# Nanobody design against an SseB N-terminal domain protein

A leucine on a strand of the target marks the middle of this site, which also takes in a helix, an acidic loop and a proline-rich N-terminal segment. The target is an SseB protein N-terminal domain-containing protein from Microbacteriaceae, possibly a single domain of it, and the binder is a nanobody (VHH). Every structure here is modelled, and every statement about binding is a prediction from those models, not a measurement.

Target sequence: MARPAPAFPKTYANRPLRTALEAFAAHPDESTLEAMLDAMTRGGLVIDLTGTTDAGDPQARTILSTDGRQILPLFTSVTELRAAVPPAARKAVRATILPAPIALRLVEGGDIVAVQFDAGSIAQIVTRPFVDRALARLSPDGE

Starting nanobody: EVQLVESGGGLVQAGGSLRLSCVASGIGANTDAMAWYRQPPGNERDWVATIFGRLTYAADSVKGRFTVSRDNAKNTLYLQMNSLEPEDTATYYCWDLLQEIWGQGTLVTVSS

A model of the two together, with the target as the first chain:
Amino acid sequence: MARPAPAFPKTYANRPLRTALEAFAAHPDESTLEAMLDAMTRGGLVIDLTGTTDAGDPQARTILSTDGRQILPLFTSVTELRAAVPPAARKAVRATILPAPIALRLVEGGDIVAVQFDAGSIAQIVTRPFVDRALARLSPDGE
Amino acid sequence: EVQLVESGGGLVQAGGSLRLSCVASGIGANTDAMAWYRQPPGNERDWVATIFGRLTYAADSVKGRFTVSRDNAKNTLYLQMNSLEPEDTATYYCWDLLQEIWGQGTLVTVSS
């Protein structure tokens, strides 16, 4: 009996965002920035749930900066998440893939000052004001 | 081990409302990271809405009409469907994002 496939299977890759990240990294300017901000709100993003317990709300793993503020790692694919984790820790990795707007809004749940895309390769930091600017382009889901 | 059971489907006139439920049971069951999908007759799957913690997001086609919510005490995910249209006719499935399992589906038929 065929059930629908999930929108983001584990083989999913957000290739448009990956392309926009690479373009911005190669030639950072207003045009490549705008393309990256537009792409980061589309499709799905992989989040690292390692350490989430069955009993609590799911918790995206964050990285602490040297001043103690949080950075949210996000990934364009599960392959990129695995590339960011030492081989010895890969068996413990838990991941899920969320619609990009939900994944980005995880910054709203704490003192998160930036997201970092694909930390095992491009490692592109996008600071909170730019994340907020990308999210502001979306239609509200209601109140 | 974890099981999802949808209910609340039925026949409703256009403009009407329905509330679907998805009860999660078994060891490790919870409703913190869930989604609703639908499959119209003879068509491919459509994503409807996702809930992750307190965050929700709905597909453009249902935004403003459908609301996803949950009651953690009952391990139940809800889909409130308002202003129903014949195009909303489908079998509705819940999906657990973390366990990667589907429910059995519940049929919604919207007549004109």
């Amino acid at each position: 009996m065929a059930r629908p496939a999930p929108a983001f299977p584990k083989t999913y890759a957000n290739r448009p965002l990956r392309t926009a990240l690479e373009a911005f990294a190669a030639h950072p300017d207003e045009s490549t920035l705008e393309a990256m901000l537009d792409a980061m709100t589309r499709g799905g993003l992989v989040i690292d749930l390692t350490g989430t317990t069955d009993a609590g709300d799911p918790q995206a793993r964050t990285i602490l900066s040297t001043d103690g503020r949080q950075i949210l790692p996000l990934f364009t694919s599960v392959t990129e998440l695995r590339a960011a984790v030492p081989p010895a820790a890969r068996k413990a990795v838990r991941a899920t893939i969320l619609p990009a707007p939900i994944a980005l809004r995880l910054v709203e749940g704490g003192d998160i000052v930036a997201v970092q895309f694909d930390a095992g390769s491009i490692a592109q930091i996008v600071t909170r004001p730019f994340v907020d600017r990308a999210l502001a382009r979306l239609s509200p889901d209601g109140e | 081990e974890v099981q999802l059971v949808e209910s609340g489907g039925g026949l409703v006139q256009a403009g009407g409302s329905l509330r679907l439920s998805c009860v999660a049971s078994g060891i490790g069951a919870n409703t913190d990271a869930m989604a609703w999908y639908r499959q119209p007759p003879g068509n491919e799957r459509d994503w409807v809405a996702t809930i992750f913690g307190r965050l929700t997001y709905a597909a453009d086609s249902v935004k403003g009409r459908f609301t996803v919510s949950r009651d953690n005490a009952k391990n139940t995910l809800y889909l409130q469907m308002n202003s129903l249209e014949p195009e909303d006719t489908a079998t509705y499935y819940c999906w657990d994002l973390l366990q990667e399992i589907w429910g059995q589906g519940t049929l919604v038929t919207v007549s004109s």

Residues are numbered sequentially along each chain, not by an antibody scheme. Each candidate is made from, and compared with, the current lead, which is initially the starting nanobody.

## The N-terminal segment and the helix edge

The first candidate carries W95V in CDR3, where the binder's tryptophan rests against the target's Pro6. Computed binding goes down, and the change is dropped. The model finds no reliable placement for this variant. Proline rings stack well on aromatic faces, and a small, branched valine probably cannot supply that surface.

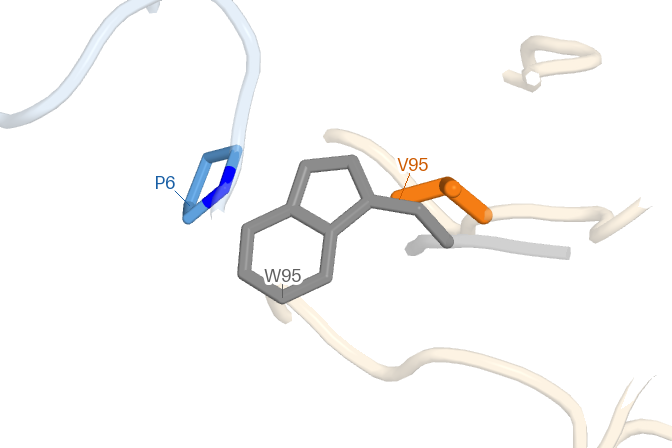
W95V beside the target's Pro6, with the old side chain in gray, the new one in orange and the target in blue. The close-ups each come from a single predicted structure, whose polar contacts are dashed; the text goes by what most predictions agree on, which may be fewer bonds.

The next candidate combines Y57F in CDR2 with L97P in CDR3. The binder's Tyr57 lies against Pro101 and Ile102 of the target helix, while its Leu97 only grazes the target strand at Thr96, Ile97 and Leu98. The predicted effect is strongly negative, with no dependable pose, and neither change is kept. Proline removes a backbone NH and may distort CDR3, but its effect cannot be separated from the loss of the tyrosine hydroxyl.

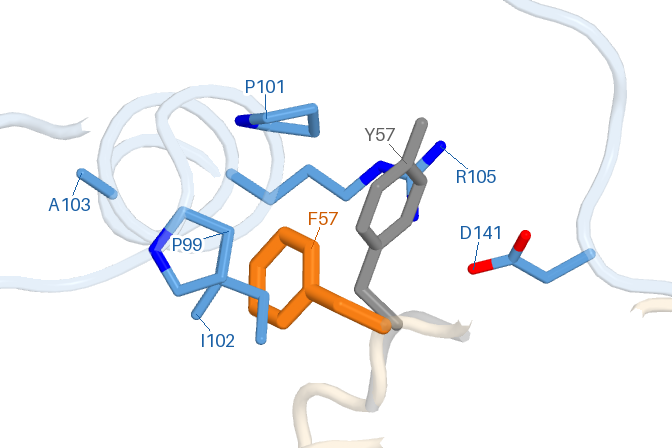
Y57F laid onto the lead's pose, near the target's Pro99, Pro101, Ile102 and Arg105.

W95H puts a smaller aromatic ring in place of the binder tryptophan that covers the target's Pro6. Computed binding goes down, so the tryptophan stays. The histidine makes no lasting contact with the target, and the binder's Trp102 loses its hydrogen bond to the backbone of target Pro4. Taken with the valine result, this suggests that the position needs a broad nonpolar face.

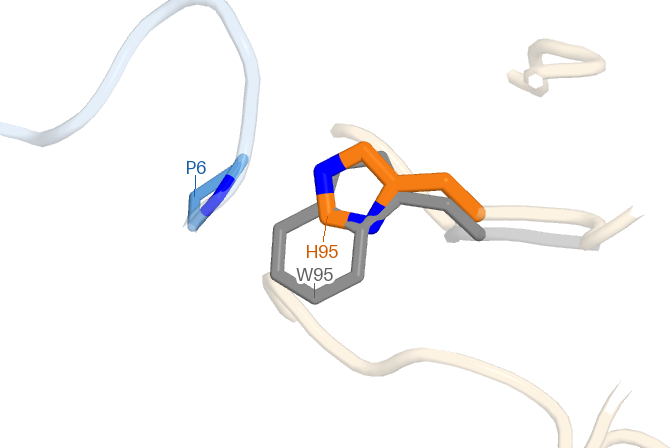
W95H next to the target's Pro6.

## The central hydrophobic patch

F52Y adds a hydroxyl to the CDR2 phenylalanine that sits among the target's Ile47, Leu49, Pro58, Leu98 and Leu106. Computed binding goes down sharply, and the lead is unchanged. No trustworthy pose emerges. The likely difficulty is that this hydrocarbon cluster offers the hydroxyl little room and no good hydrogen-bond partner.

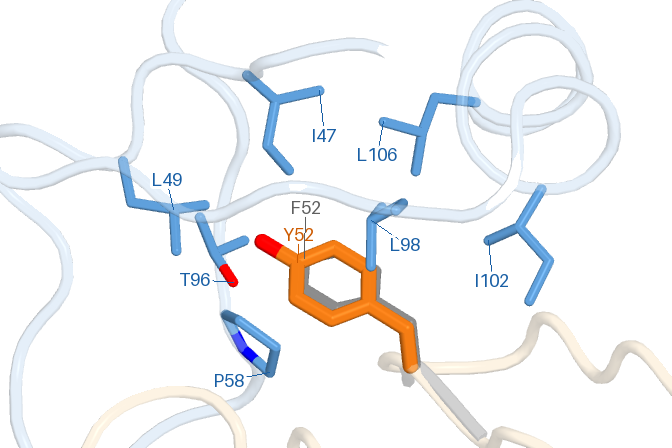
F52Y laid onto the lead's pose, among the target's Ile47, Leu49, Pro58, Leu98 and Leu106.

F52E replaces the same ring, in the same nonpolar surroundings, with an acidic side chain. Here the predicted effect is strongly negative, and the binder keeps Phe52. The model cannot settle on a placement. Glutamate would give up the ring's packing and bury a charge, so both results at this position point to a patch that tolerates polar groups poorly.

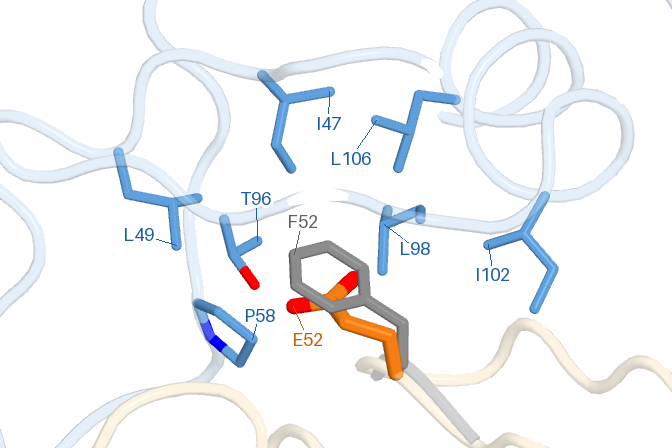
F52E laid onto the lead's pose, with the target's Ile47, Leu49, Pro58, Leu98 and Leu106.

T50Y enlarges a nearby CDR2 residue, a threonine that touches the target's Pro99 and Ile102. Computed binding goes up, and this candidate becomes the current lead. The tyrosine lies against the target's Leu98 and Pro99, trading a helix contact for one on the strand. Its ring probably covers this nonpolar surface more fully than threonine can.

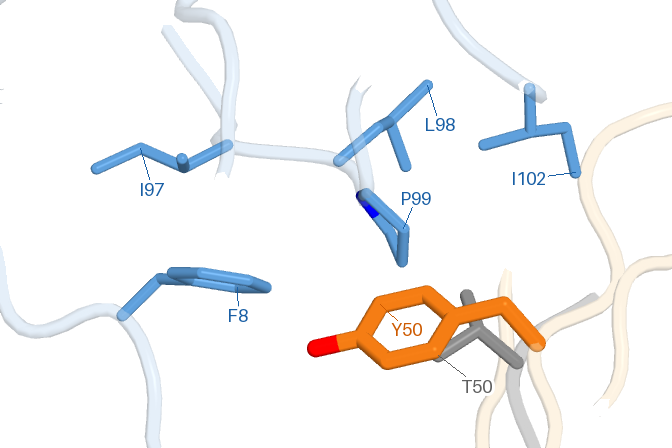
T50Y with the target's Phe8, Ile97, Leu98, Pro99 and Ile102.

## The acidic loop and its surroundings

G28T and N30S arrive together in CDR1. The binder's Gly28 only brushes the target's Asp54, while its Asn30 forms a hydrogen bond to that residue's backbone. Computed binding stays about level, and the pair is not adopted. The new threonine rests against Asp54, but the serine holds no steady contact. A gain and a loss may cancel, or neither contact may matter much.

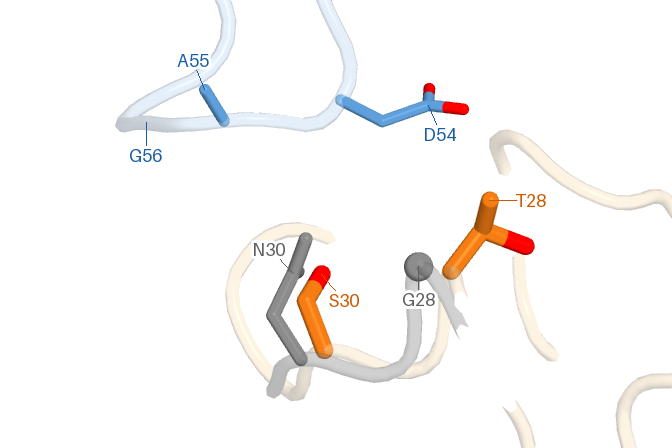
G28T and N30S beside the target's Asp54, Ala55 and Gly56.

Another candidate pairs G28Y in CDR1 with L98S in CDR3. Both original residues make only light contact, the glycine with the target's Asp54 and the leucine with the target's Leu49, Pro58 and Arg94. The predicted effect is large and negative, leaving the lead as it is. Without a reliable pose, the cause is uncertain: tyrosine may crowd the loop, or serine may remove nonpolar support from CDR3.

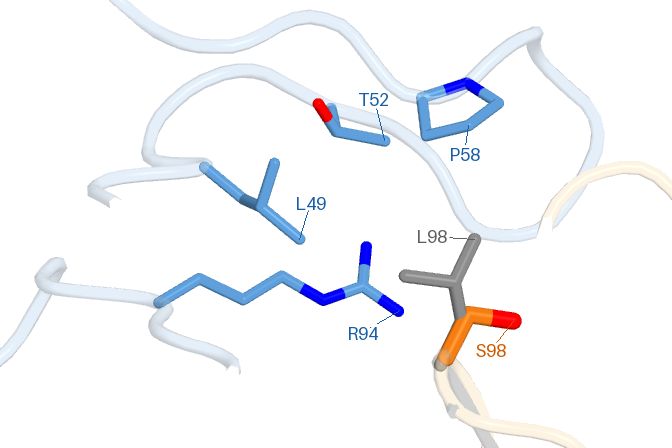
L98S laid onto the lead's pose, near the target's Leu49, Thr52, Pro58 and Arg94.

G28T, G53F and Y57F are then tried as a group. In the current lead, the binder's Gly28 just reaches target Asp54, its CDR2 Gly53 just reaches target Pro58, and its Tyr57 lies on target Pro101 and Ile102. Computed binding goes down steeply, and the group is discarded.

The nanobody shifts on the target. Its Phe53 meets target Asp57 and Pro58, its Phe57 sits against target Ile102 and Arg105, and its Thr28 has no stable partner. The binder's Trp47 and Tyr50 pick up target Ile102, and its Leu97 picks up target Leu98. However, binder Asp32 leaves target Pro58, and binder Tyr37 loses both its packing against target Pro6 and its hydrogen bond to the Ala7 backbone. A bulky ring in place of glycine may lever the binder out of position, though no candidate tests that change alone.

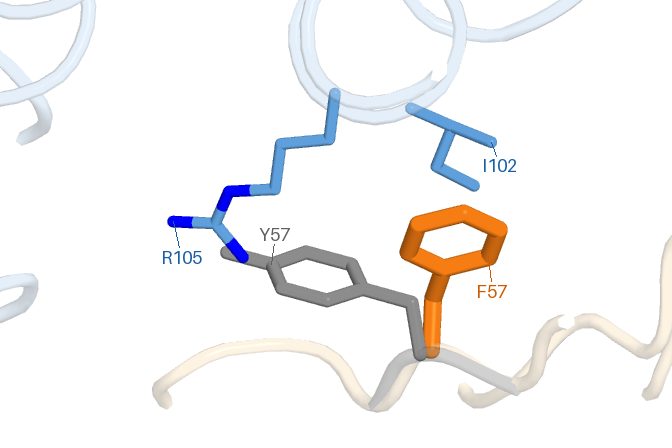
Y57F with the old binder laid onto the new pose, beside the target's Ile102 and Arg105.

G28T is next made by itself, replacing the glycine that skims the target's Asp54. The predicted effect is roughly neutral, and the lead keeps its glycine. Threonine does settle against Asp54, but touching this charged loop residue appears to be worth little.

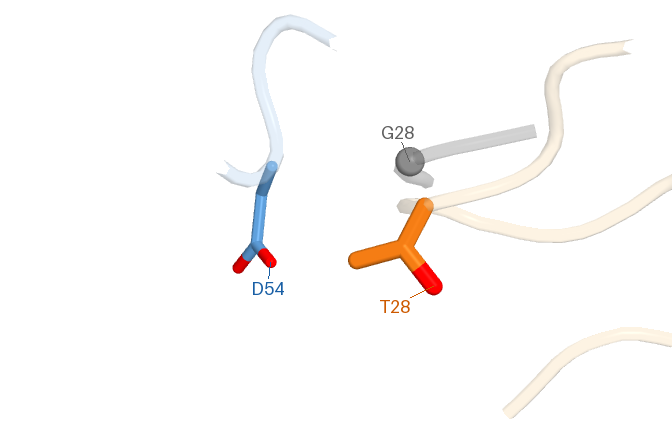
G28T next to the target's Asp54.

L98W enlarges the CDR3 leucine that lightly touches the target's Leu49, Pro58 and Arg94. Computed binding goes down by a wide margin, so the leucine remains. The variant has no dependable pose, and the original contacts are too slight to explain the loss. The indole may simply be too large for the space between CDR3 and the target.

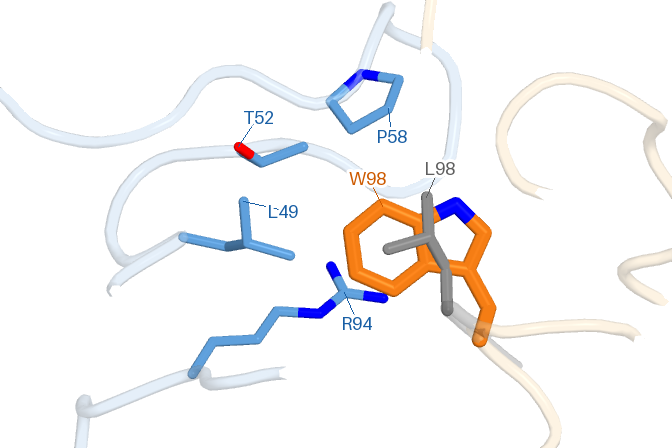
L98W near the target's Leu49, Thr52, Pro58 and Arg94.

G28T and N30S return, now with Q99R in CDR3. All three original binder residues face the target's Asp54: Gly28 and Gln99 graze it, and Asn30 bonds to its backbone. The predicted effect is positive, and all three changes pass into the current lead. The binder's Thr28 leans on Asp54, its Ser30 has no steady contact, and its Arg99 forms a hydrogen bond to the Asp54 backbone.

Because the CDR1 pair alone makes little difference on the same background, the gain is best assigned to Q99R, at least in this combination. Arginine's reach and positive charge plausibly suit a target loop carrying both Asp54 and Asp57.

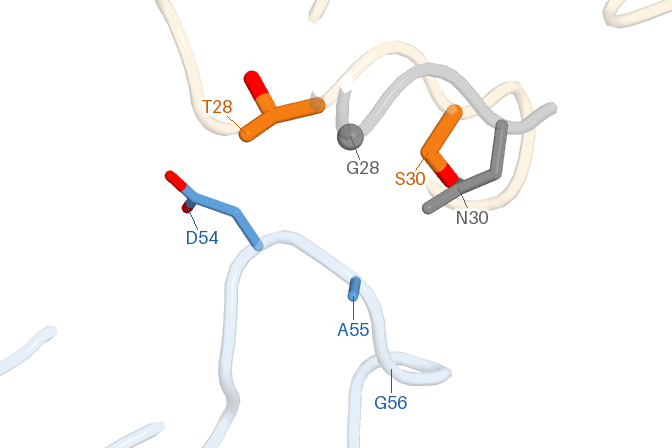
G28T and N30S with the target's Asp54, Ala55 and Gly56.

## The start of the helix

Y57I exchanges the CDR2 tyrosine on the target's Pro101 and Ile102 for a branched aliphatic residue. Computed binding goes up, making this the current lead. The isoleucine keeps both contacts and adds target Pro99, so a compact side chain seems to fit the junction of strand and helix better. The gain comes even though the binder's Arg99 loses its hydrogen bond to target Asp54 in this model.

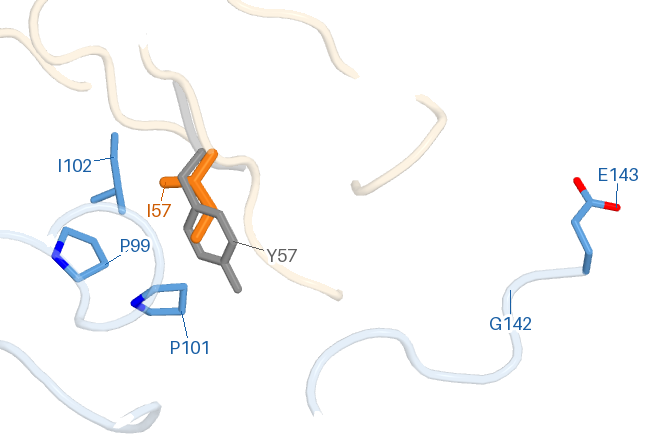
Y57I against the target's Pro99, Pro101 and Ile102.

## The loop rim and the CDR2 face

T28W and D32E both alter CDR1. In this lead the binder's Thr28 has no steady contact, while its Asp32 touches target Pro58 and lies close to the like charge of target Asp57. The predicted effect is positive, and both changes are carried forward.

The tryptophan covers the target's Asp54 and Ala55, the glutamate lies along its Asp57 and Pro58, and the binder's Leu98 now also rests on Pro58. The two negative charges remain close, so improved packing is a likelier explanation than relief of repulsion. This candidate alone does not show which change is responsible.

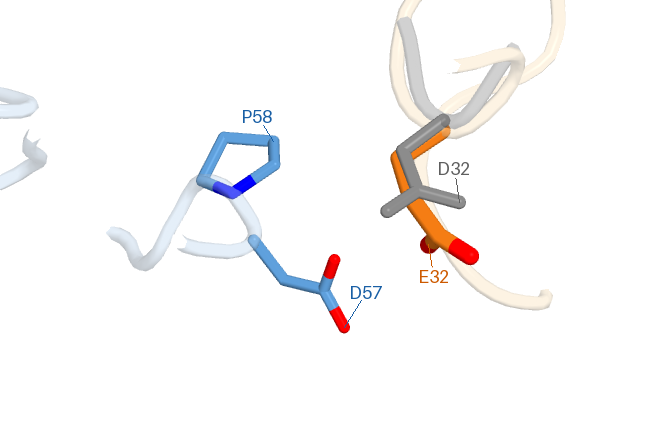
D32E beside the target's Asp57 and Pro58.

F52T, I57T and R99T place threonine at three binder positions. Phe52 sits among the target's Leu49, Pro58, Leu98 and Leu106, and Ile57 covers the target's Pro99, Pro101 and Ile102. Arg99 once again bonds to the backbone of target Asp54 in this lead. Computed binding goes down heavily, no reliable pose is found, and the lead stands. Threonine is probably too short and polar to replace these contacts. Losing Phe52 is a plausible cause given its earlier sensitivity, but the three effects cannot be separated.

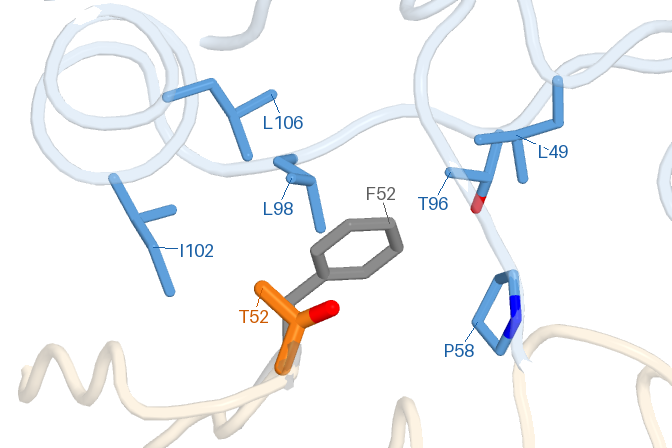
F52T laid onto the lead's pose, among the target's Leu49, Pro58, Leu98 and Leu106.

W28G removes the CDR1 side chain that covers the target's Asp54 and Ala55. Computed binding is essentially unchanged, and the lead retains tryptophan. Glycine makes no lasting contact, while elsewhere the binder's Lys63 comes to rest on target Asp141. If so large a side chain is dispensable, the earlier gain from T28W with D32E more likely comes from the glutamate.

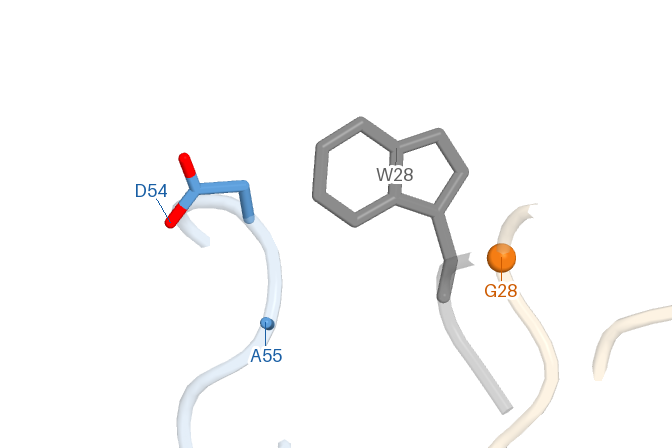
W28G next to the target's Asp54 and Ala55.

Y50Q and L55N introduce amides into CDR2. The binder's Tyr50 now contacts the target's Phe8, Leu98 and Pro99, and its Leu55 lies along the target helix at Ile102, Arg105 and Leu106. The predicted effect is strongly negative, and both changes are dropped. The model gives no dependable placement. Polar amides probably match this largely nonpolar face poorly, although neither change is tested alone.

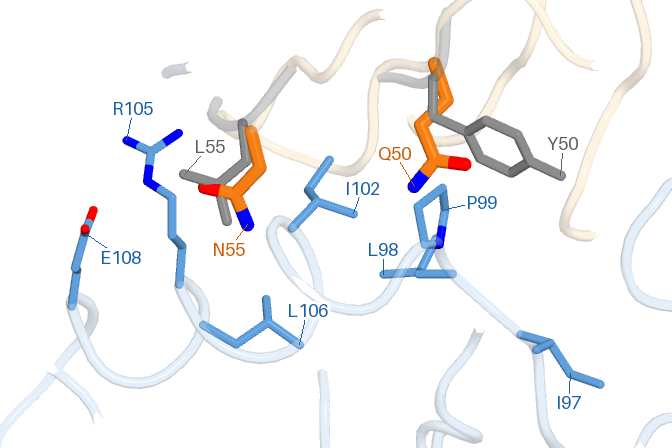
L55N and Y50Q laid onto the lead's pose, near the target's Leu98, Pro99, Ile102, Arg105 and Leu106.

## The whole interface

The best design overall is the lead formed when T28W and D32E are added. Relative to the starting nanobody, it carries G28W, N30S, D32E, T50Y, Y57I and Q99R. Its computed binding is far higher than at the start, and its interface is predicted with confidence.

Final nanobody: EVQLVESGGGLVQAGGSLRLSCVASGIWASTEAMAWYRQPPGNERDWVAYIFGRLTIAADSVKGRFTVSRDNAKNTLYLQMNSLEPEDTATYYCWDLLREIWGQGTLVTVSS

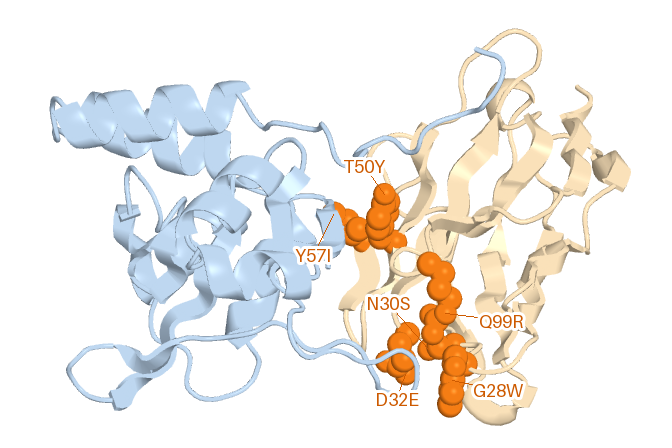
The whole final complex, with the target in pale blue, the binder in pale orange and the side chains that differ from the start as orange spheres.

## What the target wants from a binder

The predictions favor a largely nonpolar CDR2 face over the target's strand and helix. On the binder, that means phenylalanine at 52 in the leucine-rich patch, tyrosine at 50 over the strand and a compact isoleucine at 57 near the start of the helix. Leucine at 55 and the framework's Trp47 complete this face, though their individual contributions are untested. The target's N-terminal segment is best met by tryptophan at binder position 95, which joins the binder's Tyr37 and Trp102 around target Pro6.

At the acidic loop, the models favor arginine at binder position 99 and probably glutamate at 32, with leucine retained at 98. Binder position 28 is permissive, since glycine performs about as well as threonine or tryptophan.

The predictions argue against a hydroxyl or an acid at binder position 52, a smaller residue at 95 and tryptophan at 98. Less certainly, because these changes are only seen in combinations, they also disfavor a bulky ring at 53, proline at 97 and polar amides at 50 and 55.